Mutating an antibody Fv against a bacterial MazG-like protein

The target is a bacterial NTP pyrophosphohydrolase MazG-like domain-containing protein: MKLSELQSHIKEFDYAPEQSEHYFFKLIEEVGELSESIRKGKSGQPTLDELKGSVAEELYDVLYYVCALANIHGVNLEKTHELKEVLNKVKYNR

The starting binder is an antibody Fv: VH: QVQLQESGPGLVKPSQTLSLTCSFSGFSGSISYLSAGWIRQPSGKGLEWLAHINSKDRTNYNPSLKSRLTISKDTSKNQVSLKITSVTAADTAVYFCARLRYRDNALESWGQGTLVTVSS VL: DIQMTQSTSSLSASVGDRVTITCRASQSINSFLNWYQQKPGKAVKLLIYWASRLQSGVPSRFSGSGSGTDYTLTISSLQQEDFATYFCQQDFGHLMTFGQGTKLEIK

Predicted starting complex, target first:
């Protein structure tokens, strides 16, 4: 699945542009959950039964809210990556 | 589709522990990823949040009652329980369980409530 | 604690009326505000979440608005089944709190 496809999928089910602060607060909460899952050492690719509280779950929940915020601000993250790569290749001689 | 039903003792003597159970039905699977909570309402009065347990099993308690409250989730029975220790007449109320909405704390579905009276 | 105040405890109205119920938070709650309907002998029903989002299965005559500290629930054309007690609730802080309730009575 491409990142733009994930953004579109999330927009179909969760799109409330009038609630932008709500999405930001949720993002910060999920970063906190990610911090704890790392401290508890639940790394690696989990199965469904192992998903709860894993680093993988919390990484996805963080990404979810990044995508939700991108949607309500009209940002395509794949295109933004392409723009940043143009600048980064010059900046870092890559 | 998810149905909630409270179960409690009806009558409890002062200083005892009040135990409440919320049974979840009407779906296939486990309540492991459900968020649930408890709310009470004394007769003719407003609603008071007591506690909830979220989809990641973090617990949150009303701080004015925190030392007396324990919420727990039993995924094998699809039940969420609340215990209140050292009850007094002030704990007489209708007790509701509720399911919290996905990704927030709105109380999406409520049980019918169960009356608990604290009386000697 | 974030205190929620519903300044009107009781409101009389007739079928067909437009009714507005207000709720004020003691501090900004950034639209983390929900509305509930309570009738005797019935399970409490979620109407509105995120200040303005209509819960599935709730009639479109219900709407919510507001921001910051001030929020409203509006019933655009009151029906017989809408006579009930209405509660606001904030979920911005760690502690969920409810308003005292507004009883909507038949005039």
């Amino acid at each position: 699945m491409k990142l733009s496809e994930l953004q579109s999928h999330i927009k179909e089910f969760d799109y409330a542009p009038e609630q932008s602060e709500h999405y930001f607060f949720k993002l910060i909460e999920e970063v906190g959950e990610l911090s704890e899952s790392i401290r508890k050492g639940k790394s690696g690719q989990p199965t469904l039964d192992e998903l709860k509280g894993s680093v993988a779950e919390e990484l996805y929940d963080v990404l979810y809210y990044v995508c939700a915020l991108a949607n309500i601000h009209g940002v395509n993250l794949e295109k933004t990556h392409e723009l940043k790569e143009v600048l980064n290749k010059v900046k870092y001689n890559r | 589709q998810v149905q909630l039903q409270e179960s409690g003792p009806g009558l409890v003597k002062p200083s005892q522990t009040l135990s409440l159970t919320c049974s979840f039905s009407g779906f296939s699977g486990s309540i492991s990823y459900l968020s649930a909570g408890w709310i009470r309402q004394p007769s003719g009065k407003g609603l008071e949040w007591l506690a909830h347990i979220n989809s990641k099993d973090r617990t949150n308690y009303n701080p004015s009652l925190k030392s007396r409250l324990t919420i727990s989730k039993d995924t094998s029975k699809n039940q969420v329980s609340l215990k209140i220790t050292s009850v007094t007449a002030a704990d007489t109320a209708v007790y509701f369980c509720a399911r919290l909405r996905y990704r927030d704390n709105a109380l999406e579905s409520w049980g019918q409530g169960t009356l608990v009276t604290v009386s000697s | 604690d974030i205190q929620m105040t519903q300044s009107t405890s009781s409101l009389s109205a007739s079928v067909g009326d437009r009714v507005t119920i207000t709720c004020r938070a003691s501090q900004s709650i950034n639209s983390f505000l929900n509305w509930y309907q309570q009738k005797p002998g019935k399970a409490v029903k979620l109407l509105i979440y995120w200040a303005s989002r209509l819960q599935s299965g709730v009639p479109s005559r219900f709407s919510g608005s507001g921001s910051g500290t001030d929020y409203t629930l509006t019933i655009s054309s009151l029906q017989q089944e809408d006579f009930a007690t209405y509660f606001c609730q904030q979920d911005f802080g760690h502690l969920m709190t409810f308003g005292q309730g507004t009883k909507l009575e038949i005039k």

The prefixes H: and L: mark the binder's heavy and light chains, and unprefixed residues belong to the target. Numbering is sequential along each chain, without an antibody numbering scheme. Every structure and binding outcome here comes from computational prediction, not measurement.

The site is largely helical and rich in acidic residues. At the start, the heavy chain meets Glu30, Glu33, Glu36, Glu58 and Asp61, along with Tyr64, Tyr65 and the loop residue Lys52. The light chain covers a loop from Tyr15 to Gln19 and the helix bearing His22 and Phe25. Each step mutates the template, meaning the best design so far.

Step 1. How does H:Y33W/L:N30H compare with the starting design? It is predicted to outperform it by far, and becomes the template. In CDR-H1, H:Tyr33 lies against Lys52 and hydrogen-bonds to its backbone, whereas H:Trp33 only grazes it. In CDR-L1, L:His30 keeps the asparagine's contact with Phe25 and adds packing and a hydrogen bond with Glu21. H:Lys56 also gains contact with Glu57. The histidine's ring, able to both pack and hydrogen-bond, is a plausible contributor, but this step cannot separate the two mutations.

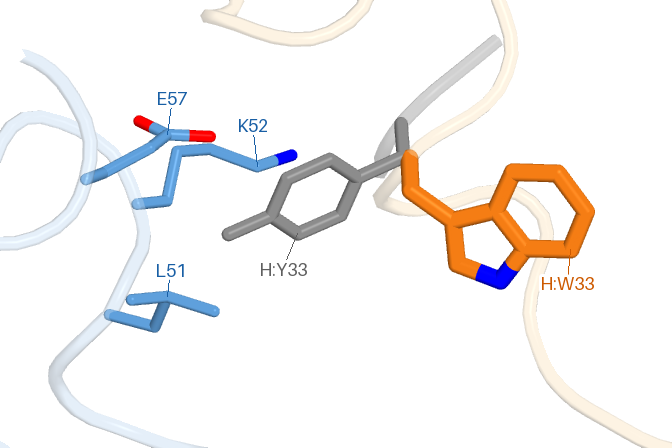
H:Y33W is shown with the old side chain in gray, the new one in orange, and target residues Leu51, Lys52 and Glu57 in blue. Each close-up shows one of several predicted models, with close polar atoms joined by dashes; the text follows the consensus of the predictions, so the two can differ.

Step 2. Would swapping the template for the H:D57E variant improve the binder? No, the prediction is a setback. H:Asp57 in CDR-H2 rests against Lys52 and forms a salt bridge with it. Glutamate keeps the contact but loses the bridge, while H:Ser32 loses a hydrogen bond to Lys52 and H:Arg103 leaves Tyr65. Since the charge is unchanged, the extra methylene probably puts the carboxylate out of position.

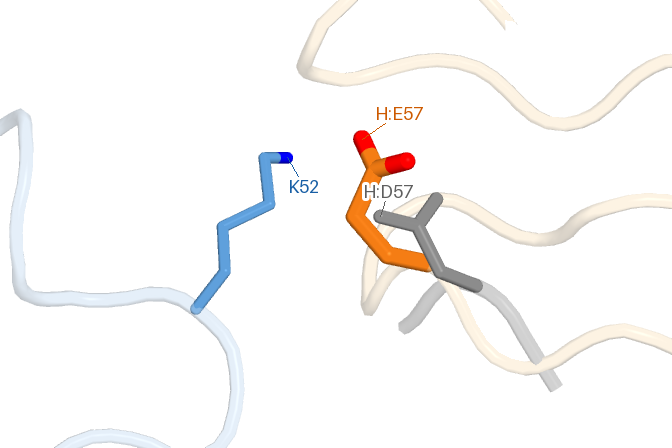
H:D57E is shown beside Lys52.

Step 3. Does H:K56R/L:R53K tend to improve or spoil predicted binding? It spoils it badly. In the template, H:Lys56 forms salt bridges with Glu30, Glu58 and Asp61, while L:Arg53 pairs with Glu18, touches Ala16 and hydrogen-bonds to the Tyr15 backbone. The variant cannot be placed reliably on the target, so its contacts are unknown. Both mutations preserve charge, which suggests that shape matters at one or both positions.

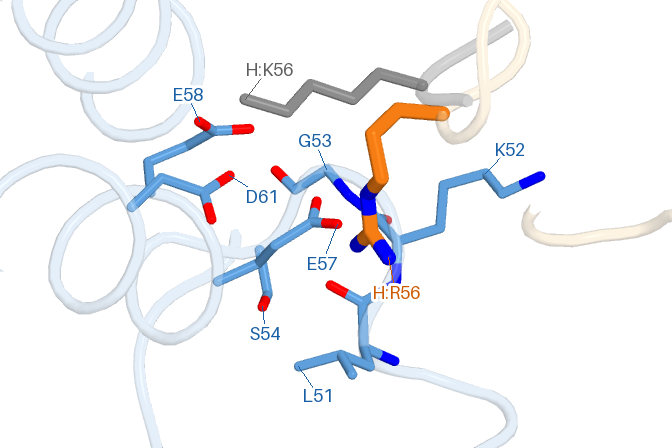
H:K56R is laid onto the earlier design's pose, near Lys52, Glu57, Glu58 and Asp61.

Step 4. Hypothetically, would L:L95I make this binder worse or better? Better, by prediction, and the mutation is carried forward. Neither leucine nor isoleucine at this CDR-L3 position keeps a stable contact with the target, so contacts do not explain the gain. Branching closer to the backbone might influence the loop's shape, but that is conjecture.

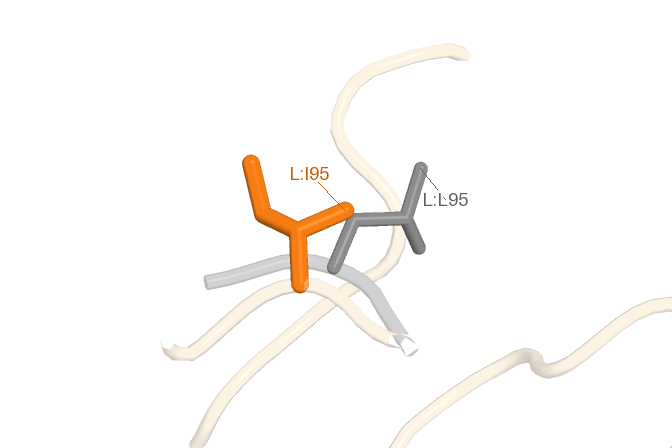
L:L95I is shown with no target residue close enough to draw.

Step 5. How does H:K56N/L:R53M fare against the template? It is predicted to fall far short, and no dependable model of the complex emerges. Asparagine is shorter than H:Lys56 and offers no charge to Glu30, Glu58 and Asp61. Methionine cannot reproduce the salt bridge from L:Arg53 to Glu18. Removing two positive charges opposite an acidic surface is a likely cause, though the share of each is unknown.

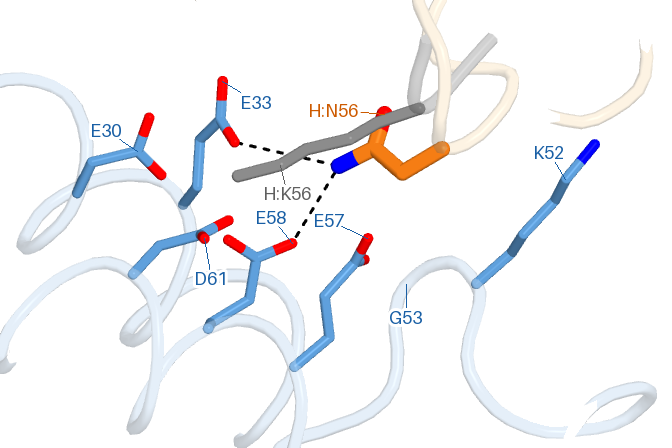
H:K56N is shown with nearby residues including Glu30, Glu33, Glu58 and Asp61.

Step 6. Would adopting H:T59I improve the binder? No, it is predicted to be a lateral change, and the template stays. Although it adjoins interface residues in CDR-H2, this position has no lasting target contact as threonine or isoleucine. Trading a hydroxyl for more hydrocarbon apparently matters little here.

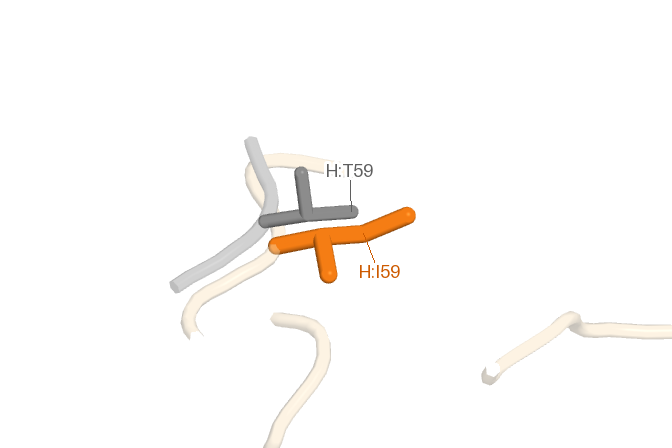
H:T59I is shown with no target residue within drawing range.

Step 7. Is H:K56R/H:R58K expected to improve or spoil binding? It is expected to spoil it. H:Arg56 retains the salt bridges to Glu30, Glu58 and Asp61, but leans on Glu33 in place of Glu57. H:Lys58 retains the bridges to Glu33 and Glu36, but loses the arginine's packing against Glu33. H:Trp33 also parts from Glu57. With these charge pairs intact, poorer packing may be the cost, though neither mutation can be blamed alone.

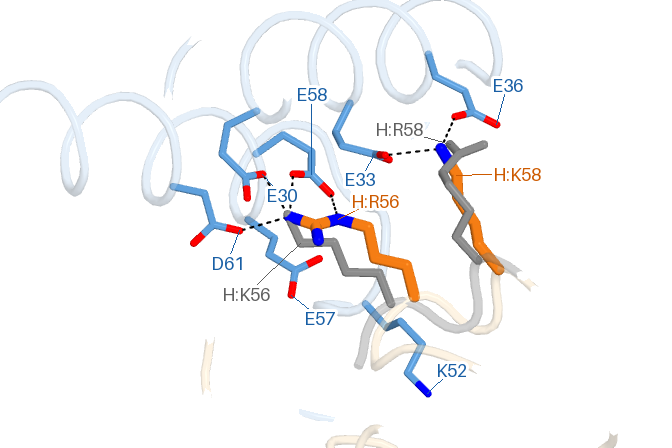
H:K56R/H:R58K is shown with Glu30, Glu33, Glu36, Glu57, Glu58 and Asp61.

Step 8. Would L:H30N leave the binder worse or better? Worse, the prediction says. Restoring asparagine keeps the contact with Phe25 but gives up the packing and hydrogen bond with Glu21, and H:Lys56 loses touch with Glu57. This reversal isolates one mutation from step 1 and supports a contribution from L:His30, probably through its reach to Glu21.

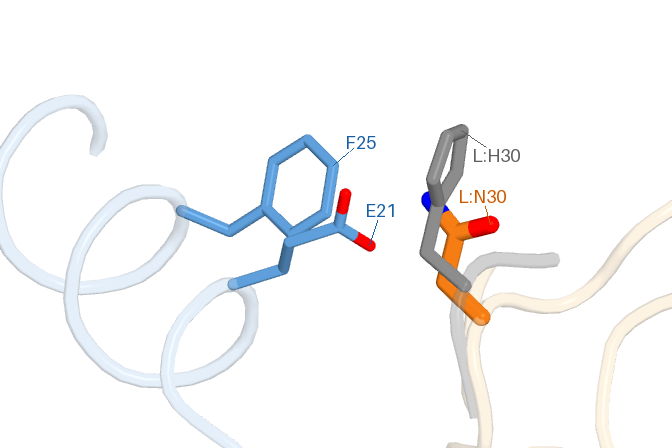
L:H30N is shown beside Glu21 and Phe25.

Step 9. How does L:H30S compare with the template? It is predicted to underperform it. Serine still touches and hydrogen-bonds to Glu21, but no longer reaches Phe25. Asparagine and serine thus each keep one of the histidine's partners, and both fare worse. The likely lesson is that a polar ring suits this spot because it serves the acid and the aromatic side chain together.

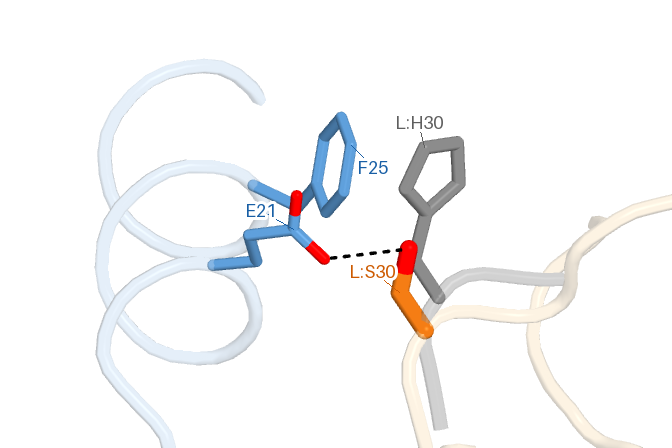
L:H30S is shown beside Glu21 and Phe25.

Step 10. Would replacing the template with the H:R58Q/H:R103K variant be an improvement? No, a large setback is predicted. H:Gln58 makes only a hydrogen bond to Glu36, where arginine has salt bridges to Glu33 and Glu36. In CDR-H3, H:Lys103 keeps the bridge to Asp61 and the backbone hydrogen bond to Lys26, but loses Tyr64 and Tyr65, whose rings may prefer arginine's flat guanidinium group. Packing of H:Trp33 with Glu57 and of H:Asp57 with Lys52 also disappears, and a new hydrogen bond from L:Ser52 to Gln19 evidently does not compensate. Either mutation, or both, could be responsible.

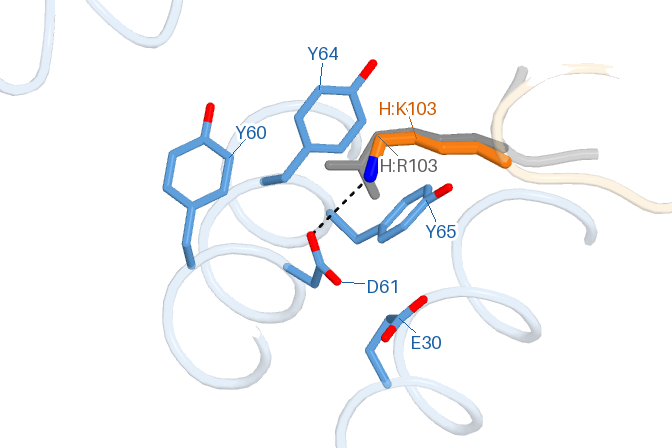
H:R103K is shown with Glu30, Tyr60, Asp61, Tyr64 and Tyr65.

Step 11. Does H:L100D tend to improve or spoil modelled binding? It tends to improve it, and joins the template. Neither residue at this CDR-H3 position contacts the target consistently. Elsewhere, H:Lys56 shifts its packing from Glu57 to Glu33, and H:Arg103 loses its backbone hydrogen bond to Lys26. These changes do not clearly account for the gain, which may arise indirectly through the loop's conformation.

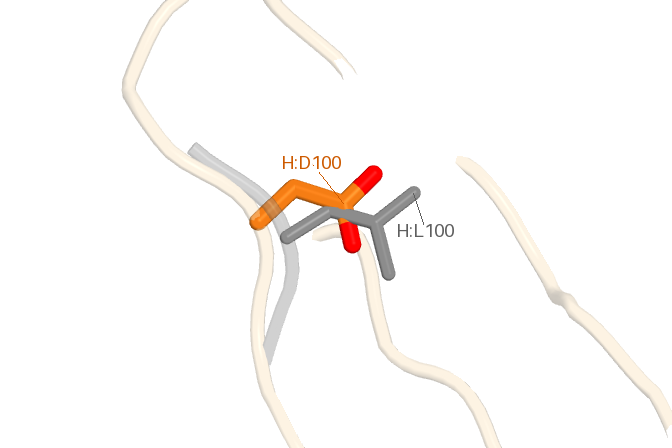
H:L100D is shown with no target residue near enough to appear.

Step 12. Hypothetically, would H:N60S make binding worse or better? Neither, as computed, so H:Asn60 remains. Both side chains are small and polar, and neither holds a contact with the target. As in step 6, this stretch of CDR-H2 seems to contribute little directly.

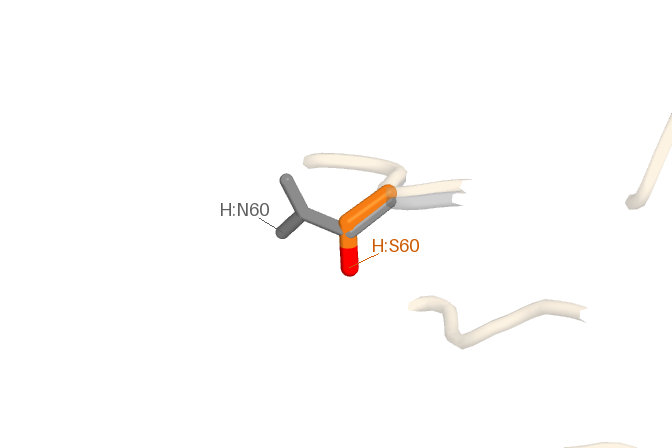
H:N60S is shown with no target residue close enough to draw.

Step 13. How does L:R53W measure up to the template? It is predicted to do worse. Tryptophan spreads over Tyr15, Ala16, Pro17 and Glu18 and hydrogen-bonds to Glu18. However, it gives up the arginine's salt bridge to Glu18 and hydrogen bond to the Tyr15 backbone, and its CDR-L2 neighbor L:Trp50 loses contact with Tyr23. The lost polar interactions or a disturbance from the bulky ring may outweigh the broader packing.

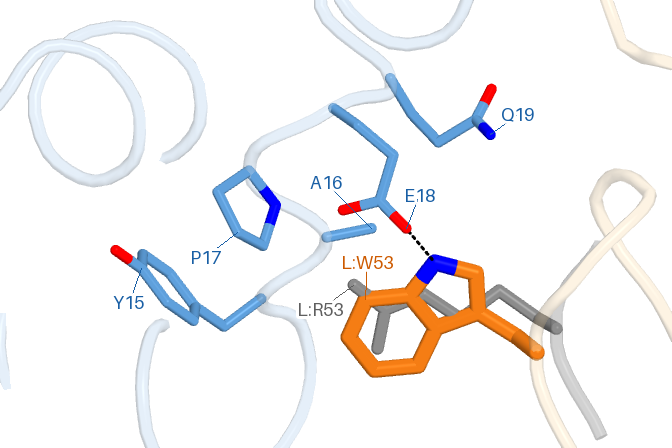
L:R53W is shown with Tyr15, Ala16, Pro17, Glu18 and Gln19.

Step 14. Would switching to H:R103I/H:D104I improve the binder? No, the predicted setback is severe, and the variant's position on the target is too uncertain to read contacts from. In the template, H:Arg103 pairs with Asp61 and lies against Tyr64 and Tyr65, while H:Asp104 only brushes His22. Isoleucine lacks arginine's charge and reach, making H:R103I the likelier cause, although it is not tested alone.

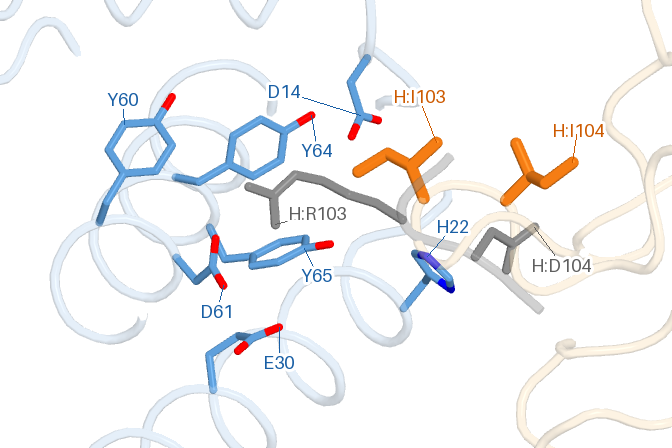
H:R103I/H:D104I is laid onto the earlier design's pose, near His22, Asp61, Tyr64 and Tyr65.

Step 15. Does L:R53L tend to improve or spoil predicted binding? It seems to do neither, and the template keeps arginine. Leucine only skims Ala16 and Gln19, losing the bonds to Tyr15 and Glu18, and H:Arg103 slips off Tyr65. The polar contacts of L:Arg53 therefore look dispensable. That points to tryptophan's bulk in step 13, and casts more suspicion on the H:Lys56 mutations in steps 3 and 5.

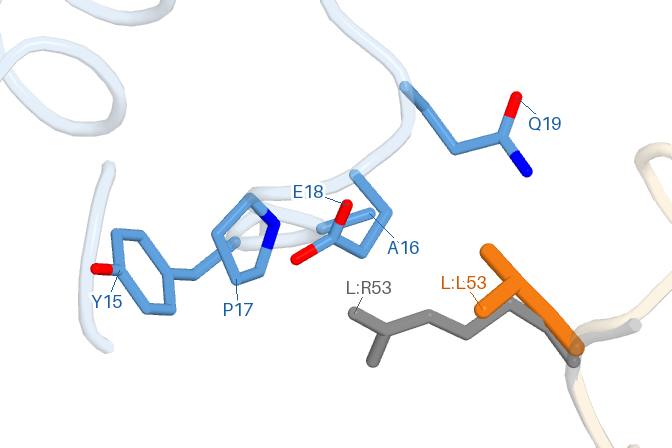
L:R53L is shown with Tyr15, Ala16, Pro17, Glu18 and Gln19.

Step 16. Would L:S31K make this binder worse or better? Neither, in the prediction, so it is not kept. L:Ser31 in CDR-L1 has only a glancing contact with Gln19. Lysine just reaches Glu18 and Gln19 without forming a salt bridge, and L:His30 loses its packing against Glu21. Merely placing a positive charge near an acid seems insufficient.

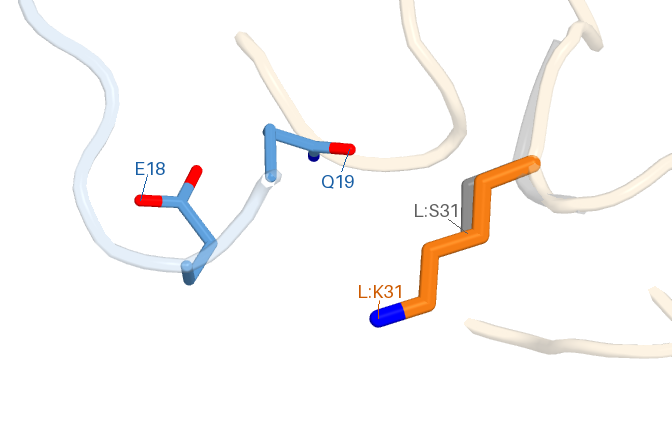
L:S31K is shown beside Glu18 and Gln19.

Step 17. How does H:W33Y compare with the template? It is predicted to roughly match it, so tryptophan stays. In this template, H:Trp33 rests against Leu51, Lys52 and Glu57. Tyrosine gives up Leu51 but adds hydrogen bonds to Glu57 and the Lys52 backbone, apparently an even trade. Together with step 8, this suggests that L:N30H is the more useful half of step 1, although both reversals are made in later templates.

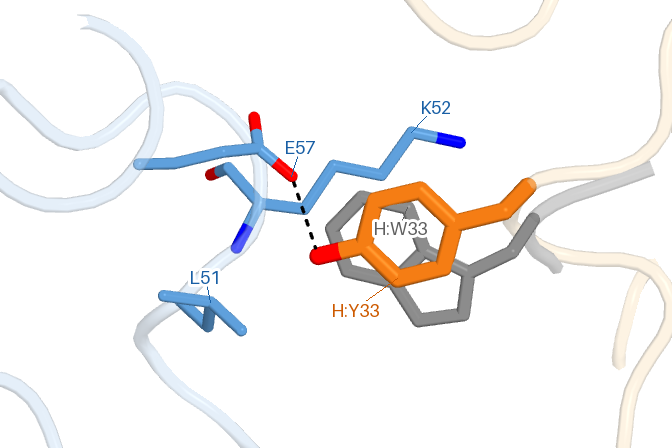
H:W33Y is shown with Leu51, Lys52 and Glu57.

The best design overall is the template from step 11, carrying H:Y33W/H:L100D/L:N30H/L:L95I. It is predicted to be far better than the start, with moderate confidence in the modelled interface.

Its sequence is: VH: QVQLQESGPGLVKPSQTLSLTCSFSGFSGSISWLSAGWIRQPSGKGLEWLAHINSKDRTNYNPSLKSRLTISKDTSKNQVSLKITSVTAADTAVYFCARDRYRDNALESWGQGTLVTVSS VL: DIQMTQSTSSLSASVGDRVTITCRASQSIHSFLNWYQQKPGKAVKLLIYWASRLQSGVPSRFSGSGSGTDYTLTISSLQQEDFATYFCQQDFGHIMTFGQGTKLEIK

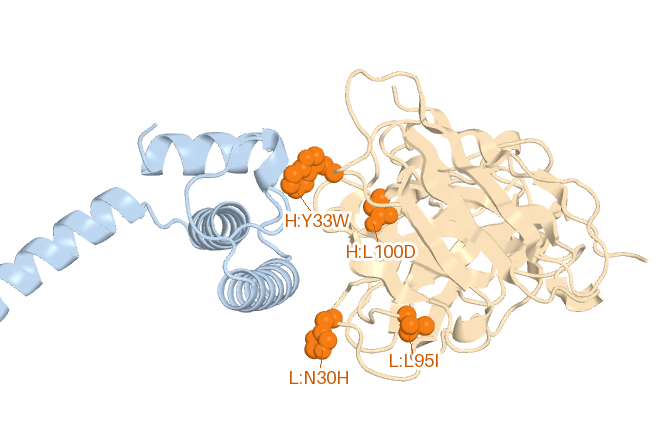
The whole final complex is shown with the target in pale blue, the binder in pale orange, and side chains that differ from the start as orange spheres.

Against this target, the predictions favor positive side chains shaped to fit the acidic helices. H:Lys56 sits among Glu30, Glu58 and Asp61, H:Arg58 pairs with Glu33 and Glu36, and H:Arg103 joins Asp61 while lying against Tyr64 and Tyr65. The evidence for all three comes from paired mutations. Single mutations support a short acid, H:Asp57, opposite Lys52 and a polar ring, L:His30, spanning Glu21 and Phe25.

The aromatic residues L:Phe32, L:Trp50 and L:Phe92 cover the patch around His22 and Phe25, though no step tests them. Tryptophan and tyrosine serve about equally at H:33, as do arginine and leucine at L:53. H:Asp100 and L:Ile95 are favored for reasons the contacts leave open. The predictions argue against stripping the heavy chain's positive charges from the interface, shrinking L:His30, placing tryptophan at L:53, or assuming that side chains of the same charge are interchangeable.